Reshaping a nanobody against a Wolbachia toxin

The target was a type II toxin-antitoxin system RelE/ParE family toxin from an unclassified Wolbachia, possibly just one domain of it.

Target sequence: MRSRITKAINERLTTDPIKFGKPLRGRLKGYRRIRVSDYRIIYTVNIAKHKVFVATAGHRDTIYEKAT

Starting nanobody, numbered sequentially along the chain: DVQLVESGGGLVQPGGSLRLSCAASGRTISTLPMGWFRQAPGKAREFVVAISRGGDPYDAVSLEGRFTISRDNAKNTVYLQINSLRPEDTAVYYCASTKVPYNFIIGDYRIYDYWGQGTLVTVSS

Folding the sequences together gives this model.
């Protein structure tokens, strides 16, 4: 993952992980997604603990293969 | 680059406890996310627990809170405390870290760049 993309994602997930990510449906229900260029971050937020957990990250072409 | 060496594995009985250690060298671990993964025979490497750069831990929900990570910055070492051991916990346990200093916890083993050699935990019966 490129350092500029990584820094942008770190800022968004640190600042407001609810506002900047979109909820997913289906078998990924309960997870959210951020898009940066061709990269995707799949994550969840523990609101009570104010913690972000990244389930996976990667290129859009490969990121959903492990979800099935 | 960072080198990671796990220790503390061995044979334990069900219901027992074990503490694994991961000694790091080459970089100060307080600047890196650190994680524990495990791999049972014939299975994929599985997320157990991780600690962020800021010291915030996150464990896999399926493990029911039996696994606790801690960090000793003075010794440049992370620990994995395993309680209420079960036969299904039998696996090689790996310590891991990333080259990029992410501010969040990562459960995908493919994102981690540095790995130890692993330490075997066997839970009898």
């Amino acid at each position: 993952m490129r350092s500029r993309i990584t820094k942008a994602i770190n800022e968004r997930l640190t600042t407001d992980p609810i506002k900047f990510g979109k909820p997913l449906r289906g078998r990924l229900k309960g997870y959210r997604r951020i898009r940066v260029s061709d990269y995707r971050i799949i994550y969840t937020v523990n609101i009570a603990k104010h913690k972000v957990f990244v389930a996976t990250a990667g290129h859009r072409d490969t990121i959903y293969e492990k979800a099935t | 680059d960072v080198q990671l060496v796990e220790s503390g594995g061995g044979l334990v009985q069900p219901g027992g406890s074990l503490r694994l250690s991961c000694a790091a060298s080459g970089r100060t671990i307080s600047t890196l996310p650190m994680g524990w993964f495990r791999q049972a025979p014939g299975k994929a490497r599985e997320f157990v627990v991780a600690i962020s750069r800021g010291g915030d831990p996150y464990d896999a929900v399926s493990l029911e809170g039996r696994f606790t990570i801690s960090r000793d910055n003075a010794k440049n070492t992370v620990y994995l405390q395993i309680n209420s051991l079960r036969p299904e916990d039998t696996a090689v346990y790996y310590c891991a870290s990333t080259k990029v200093p992410y501010n969040f916890i990562i459960g995908d083993y493919r994102i981690y760049d540095y790995w130890g050699q692993g330490t075997l935990v066997t839970v009898s019966s």

All structures and changes in binding described here were computed, not measured.

The first candidate put asparagine in place of Asp108 in the binder's CDR3 loop, and it was predicted to perform worse than the running best, the starting design. Asp108 had rested against the target's Thr56 and hydrogen-bonded to it. The variant could not be placed reliably on the target. Asparagine keeps the shape but drops the charge, which suggests the carboxylate mattered.

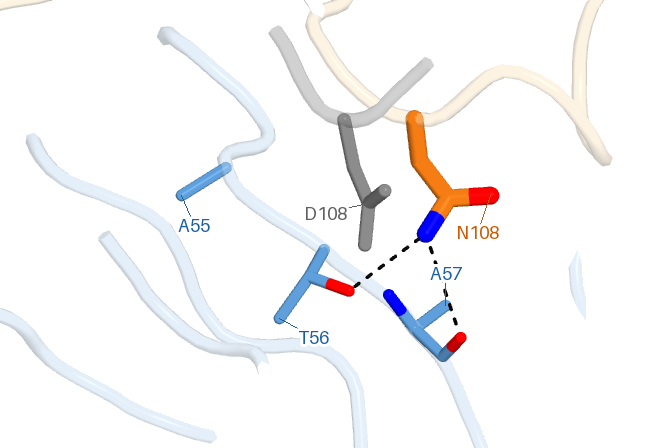
Asparagine in place of Asp108 near the target's Ala55, Thr56 and Ala57, with the old side chain gray, the new one orange and target residues blue. Dashes in these pictures mark polar contacts in a single prediction; the text goes by what most predictions agree on, which may be fewer bonds.

Following four CDR3 swaps, leucine in place of Asn103, aspartate for Phe104, lysine for Ile105 and isoleucine for Tyr109, the complex showed impaired predicted binding. No dependable pose emerged. Phe104 had nestled against the target's Ile9, Asn10, Leu13 and Val54, and Ile105 against its Phe53. Putting charges into those largely greasy surroundings was a plausible cause, though no swap was tested alone.

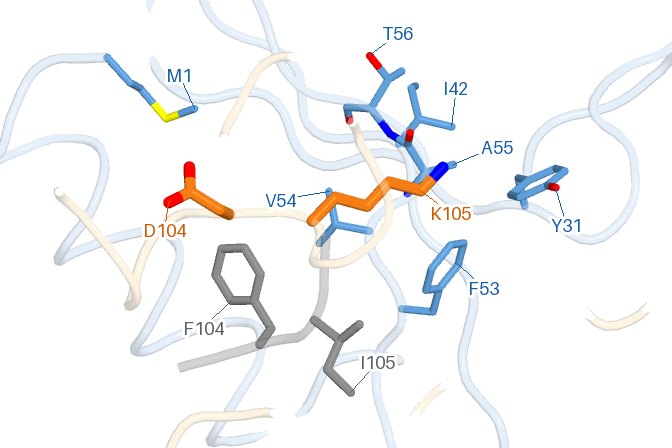
Aspartate at 104 and lysine at 105, laid onto the earlier pose near the target's Phe53 and Val54.

With tryptophan in place of both Tyr58 in CDR2 and Gly107 in CDR3, isoleucine for Tyr102 and methionine for Ile111, the binder likely ranked below the running best. Its position on the target became uncertain. Tyr58, Tyr102 and Ile111 had touched the target's Phe53, Thr6 and Ala57, respectively. Gly107 had paired backbone to backbone with the target's Val54, a close approach that may leave no room for tryptophan.

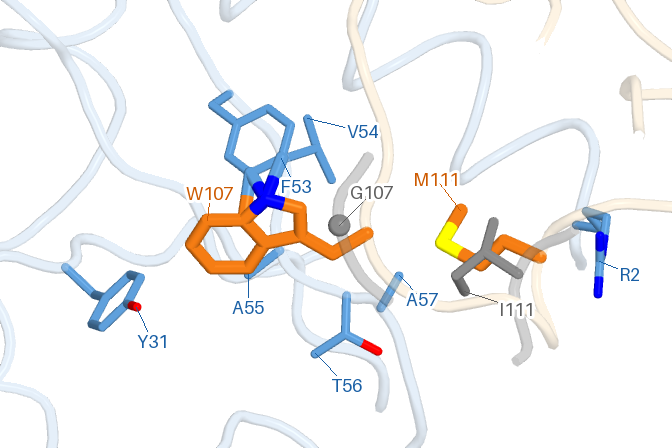
Tryptophan at 107 and methionine at 111, with the target's Arg2 and Phe53 through Ala57.

Next came leucine in place of both Ile106 and Gly107, with lysine for Tyr109. The predicted hold on the target was looser, and the pose unresolved. Ile106 had only grazed the target's Phe53 and Val54, and Tyr109 had no lasting contact, so suspicion again fell on crowding at the binder's glycine.

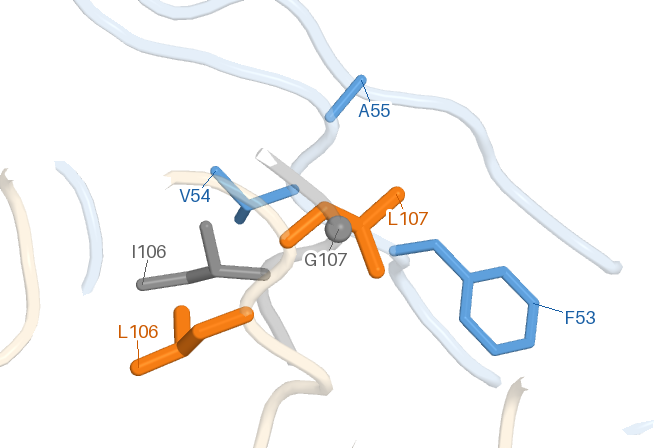
Leucines at 106 and 107 beside the target's Phe53, Val54 and Ala55.

Another candidate combined leucine in place of Pro57 in CDR2, valine for Ile105 and asparagine for Asp108. Expected affinity was lowered, with no trustworthy pose. Pro57 and Ile105 had made backbone hydrogen bonds to the target's Lys51 and Val54. Since the asparagine had already hurt alone, little could be concluded about the other swaps.

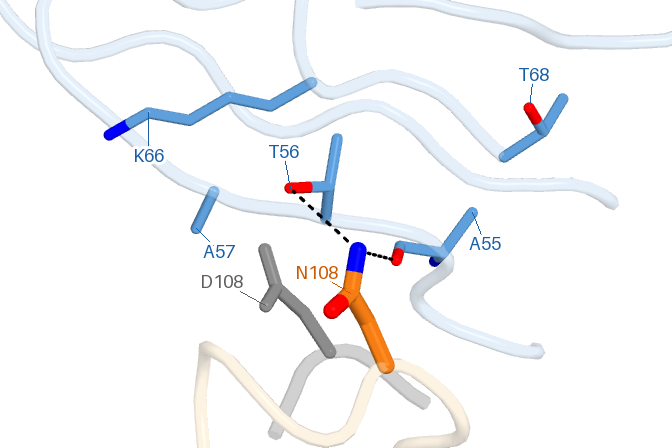
Asparagine in place of Asp108, with the target's Thr56, Ala57 and Lys66.

Threonine in place of Ile111 underperformed the running best in the prediction. Isoleucine had leaned on the target's Ala57, whereas the variant found no convincing pose. A smaller, more polar side chain probably supplied too little hydrophobic surface.

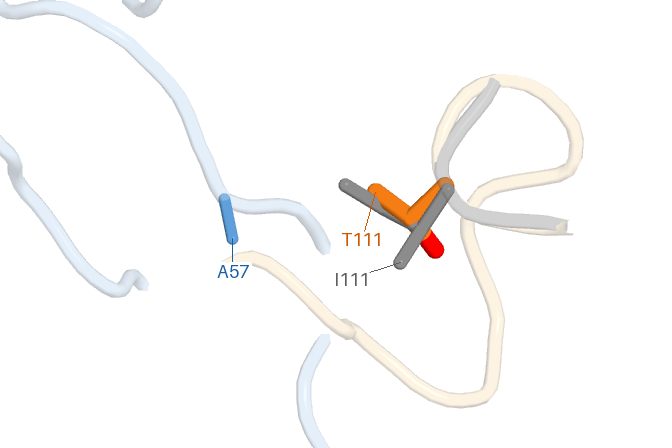
Threonine in place of Ile111, laid onto the earlier pose beside the target's Ala57.

The variant with arginine in place of Asp108 was predicted to perform worse than the running best. It could not be positioned with confidence, leaving the bond to the target's Thr56 in doubt. Both neutralizing and reversing the charge had now hurt, pointing to a preference for an acid here.

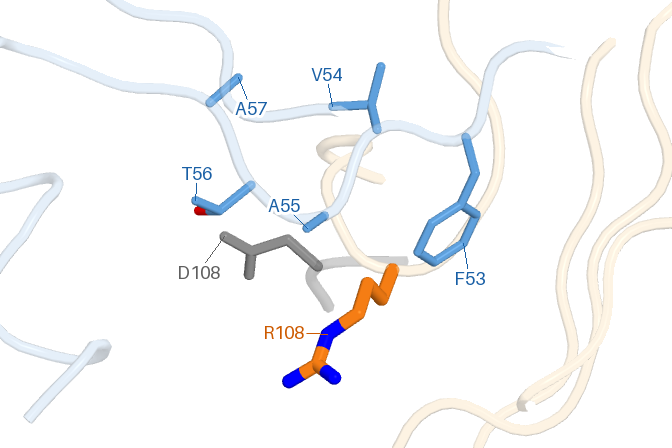
Arginine in place of Asp108, laid onto the earlier pose near the target's Phe53 through Ala57.

Following the swap to leucine in place of Ile111, the complex showed greatly improved predicted binding, and this became the running best. The side chain traded the target's Ala57 for Ile5, in a helix. Elsewhere, the binder's Pro101 met Ile9, its Asn103 paired backbones with Val52, and its Phe104 exchanged Asn10 for Thr14, while its Tyr102 left Thr6. Leucine has the same atoms as isoleucine but branches farther out, which apparently let the loop settle differently.

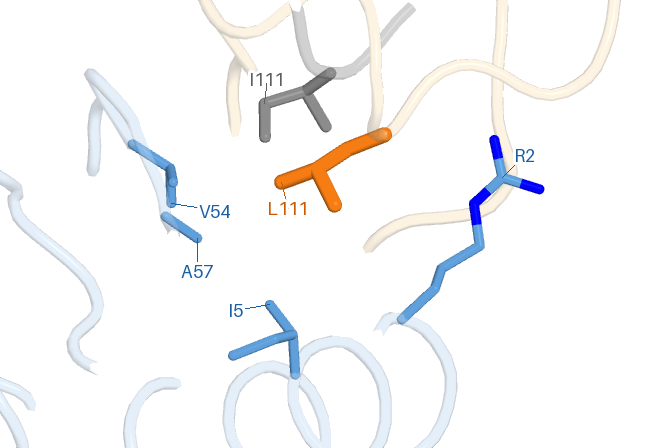
Leucine in place of Ile111 among the target's Arg2, Ile5, Val54 and Ala57.

With lysine in place of Asp56 in CDR2, valine for Thr98 and phenylalanine for Tyr102, the binder likely ranked far below the running best. No reliable pose was found. Of the replaced residues, only Asp56 had steadily touched the target, at Lys51, so a new positive charge there may have been repelled.

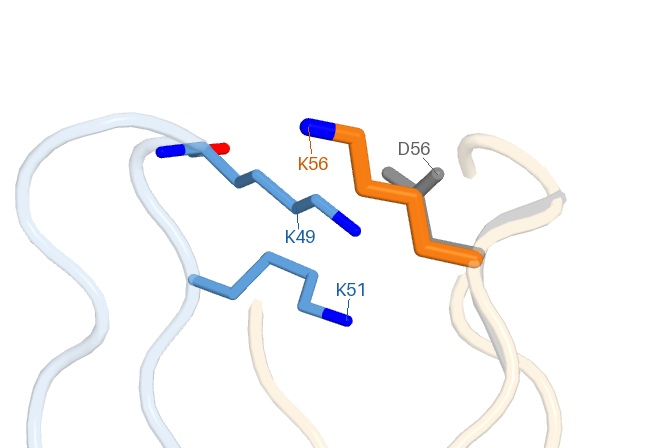
Lysine in place of Asp56, laid onto the earlier pose near the target's Lys49 and Lys51.

Phenylalanine in place of Tyr102, taken alone, left the predicted hold about the same and was not kept. Neither ring made lasting contact with the target, so the hydroxyl seemed dispensable. The binder's Arg110 lost a backbone hydrogen bond to the target's Arg2 at little apparent cost.

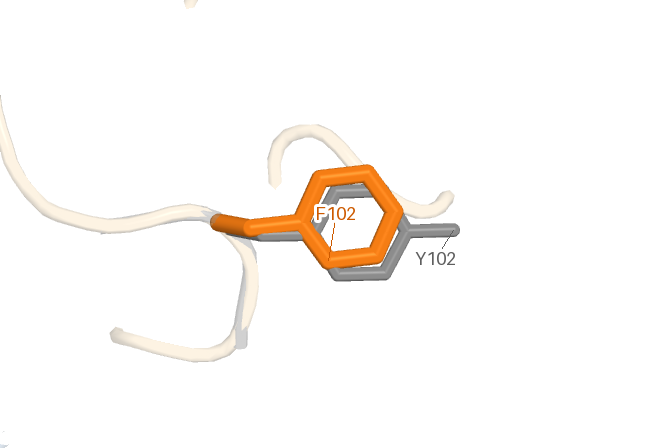
Phenylalanine in place of Tyr102, with no target residue close enough to draw.

With only lysine in place of Asp56, expected affinity was sharply lowered. Aspartate had rested on the target's Lys51, but lysine merely brushed Lys49, His50 and Lys51. CDR3 also gave up its recently gained contacts with the target's Ile9, Val52 and Thr14, and returned to Thr6 and Asn10. In this setting, the basic patch seemed to suit an acid better.

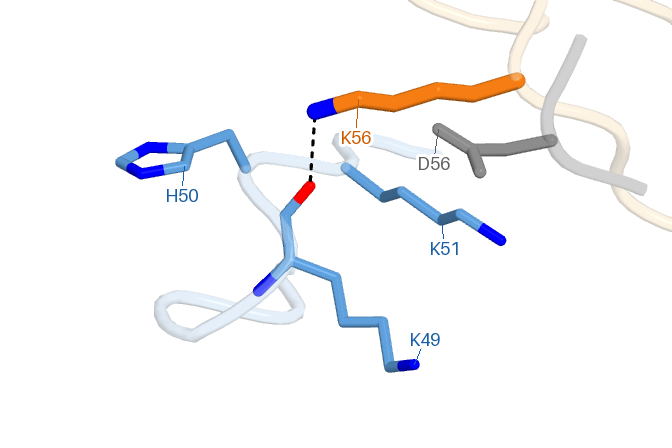
Lysine in place of Asp56 beside the target's Lys49, His50 and Lys51.

A set of lysine in place of Asp56, phenylalanine for Tyr102, isoleucine for Phe104 and leucine for Ile106 was predicted to outperform the running best, and all four were kept. Lys56 now lay against the target's His50 and Lys51 and hydrogen-bonded to the His50 backbone. Phe102 reached the target's Thr6, Ile9 and Asn10. Ile104 retained the contacts with Ile9, Leu13, Thr14 and Val52, and Leu106 the one with Val54.

The binder's Val100 and Ile105 picked up Thr6 and Lys51, while its Pro101, Asn103 and Leu111 let go of Ile9, Val52 and Ile5. Charge repulsion alone therefore could not explain the earlier results at position 56. Perhaps a repacked CDR3 gave the lysine a usable position, but no single swap could take the credit.

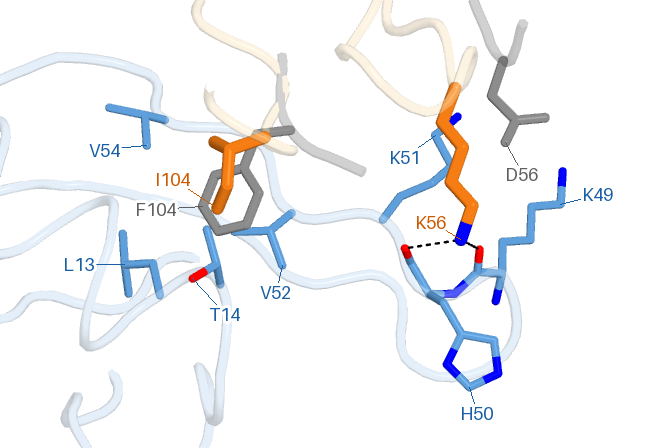
Isoleucine at 104 and lysine at 56, with the target's Leu13, Thr14, His50, Lys51 and Val52.

The variant with isoleucine in place of both Tyr58 and Tyr112, plus lysine for Ile104, was predicted to perform far worse than the running best. It had no credible pose. Tyr58 had covered the target's Phe53, and Tyr112 had made a backbone hydrogen bond to its Arg2. Burying lysine among the target's Ile9, Leu13 and Val52 was a likely cost, echoing the earlier aspartate at 104.

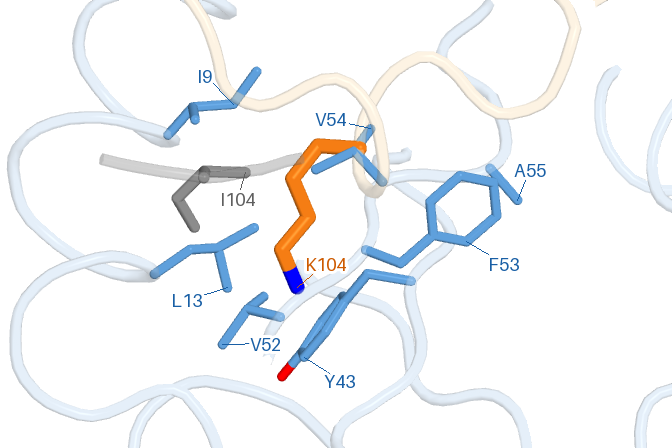
Lysine in place of Ile104, laid onto the earlier pose near the target's Ile9, Leu13 and Val52.

Following glutamate in place of Pro101, aspartate for Asn103 and threonine for Arg110, the complex showed improved predicted binding, and the set was carried forward. Neither new acid held a steady contact. Arg110 had sat near the target's like-charged Lys66. Threonine gave up a hydrogen bond to the target's Thr56 but kept the backbone bond to Arg2, and the binder's Asp108 gained a salt bridge with Lys66. Relief of repulsion plausibly helped, though it was not isolated.

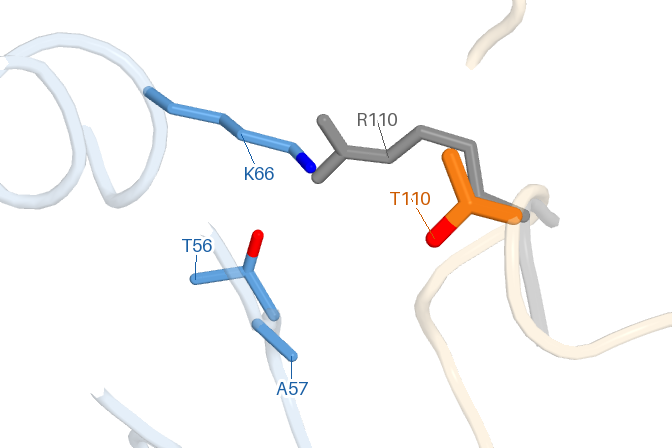
Threonine in place of Arg110 near the target's Thr56, Ala57 and Lys66.

With glutamate in place of both Pro57 and Lys99, and valine for Thr98, the binder likely ranked above the running best, and replaced it. The contacts did not explain why. Position 57 kept its backbone bond to the target's Lys51, position 98 still skimmed Arg2, and position 99 had no steady partner. Added negative charge may have suited this lysine- and arginine-rich target.

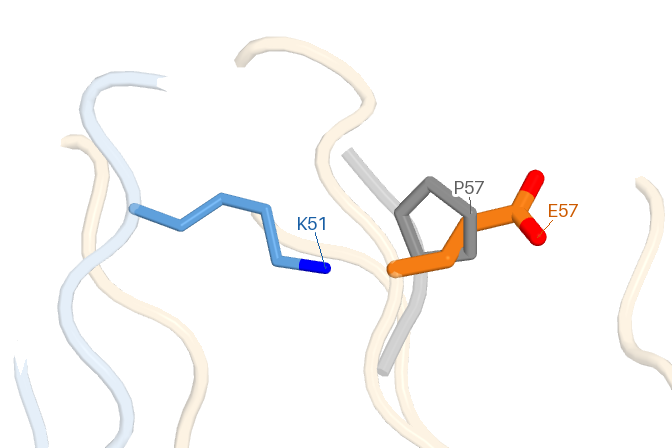
Glutamate in place of Pro57 beside the target's Lys51.

Then came arginine in place of Tyr58, leucine for Gly107, threonine for Asp108 and tyrosine for Leu111. The predicted hold was much looser, and the pose uncertain. The old residues had engaged the target's Phe53, Val54, Thr56, Ala57, Lys66 and Arg2. Threonine could not preserve the salt bridge, and leucine may have crowded the backbone pairing, but the blame could not be divided.

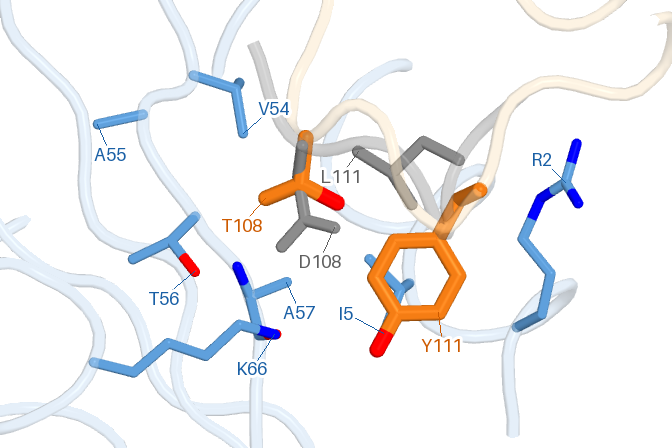
Tyrosine at 111 and threonine at 108, laid onto the earlier pose near the target's Arg2, Ile5, Thr56 and Lys66.

The best design overall was the one that added Glu57, Val98 and Glu99 to the swaps already kept. It had a confidently modelled interface and was predicted to bind far better than the start.

Final sequence: DVQLVESGGGLVQPGGSLRLSCAASGRTISTLPMGWFRQAPGKAREFVVAISRGGKEYDAVSLEGRFTISRDNAKNTVYLQINSLRPEDTAVYYCASVEVEFDIILGDYTLYDYWGQGTLVTVSS

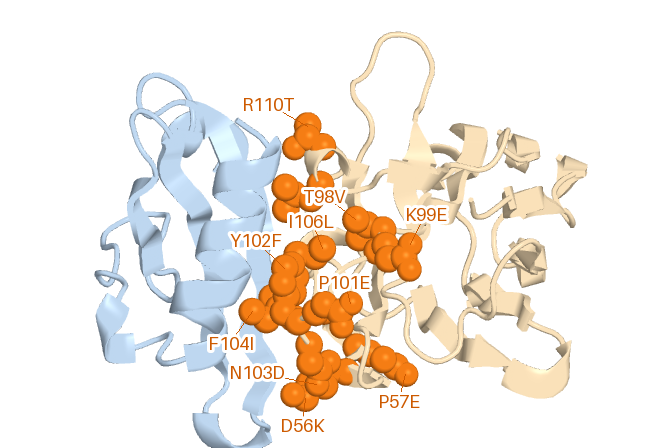
The final complex, with the target pale blue, the binder pale orange and side chains that differ from the start as orange spheres.

For this target, the predictions favored a CDR3 running along the strand, with the binder's Ile105 and Gly107 bonding to the backbone at Val52 and Val54. They favored hydrophobic side chains at binder positions 102 and 104 against the helix from Thr6 to Thr14, and at 105 and 106 against the strand, with the binder's aromatic Phe47 and Tyr58 on Phe53. Leucine was preferred over isoleucine or threonine at 111. Acids suited the target's basic residues, with Asp108 meeting Lys66 as well as Thr56, and Asp113 meeting Arg2.

The predictions argued against losing the acid at 108 and, less directly, against charges at 104 or 105, bulk at 107 and a positive neighbor for the target's Lys66. Lysine at binder position 56 was favored only alongside the accompanying CDR3 swaps.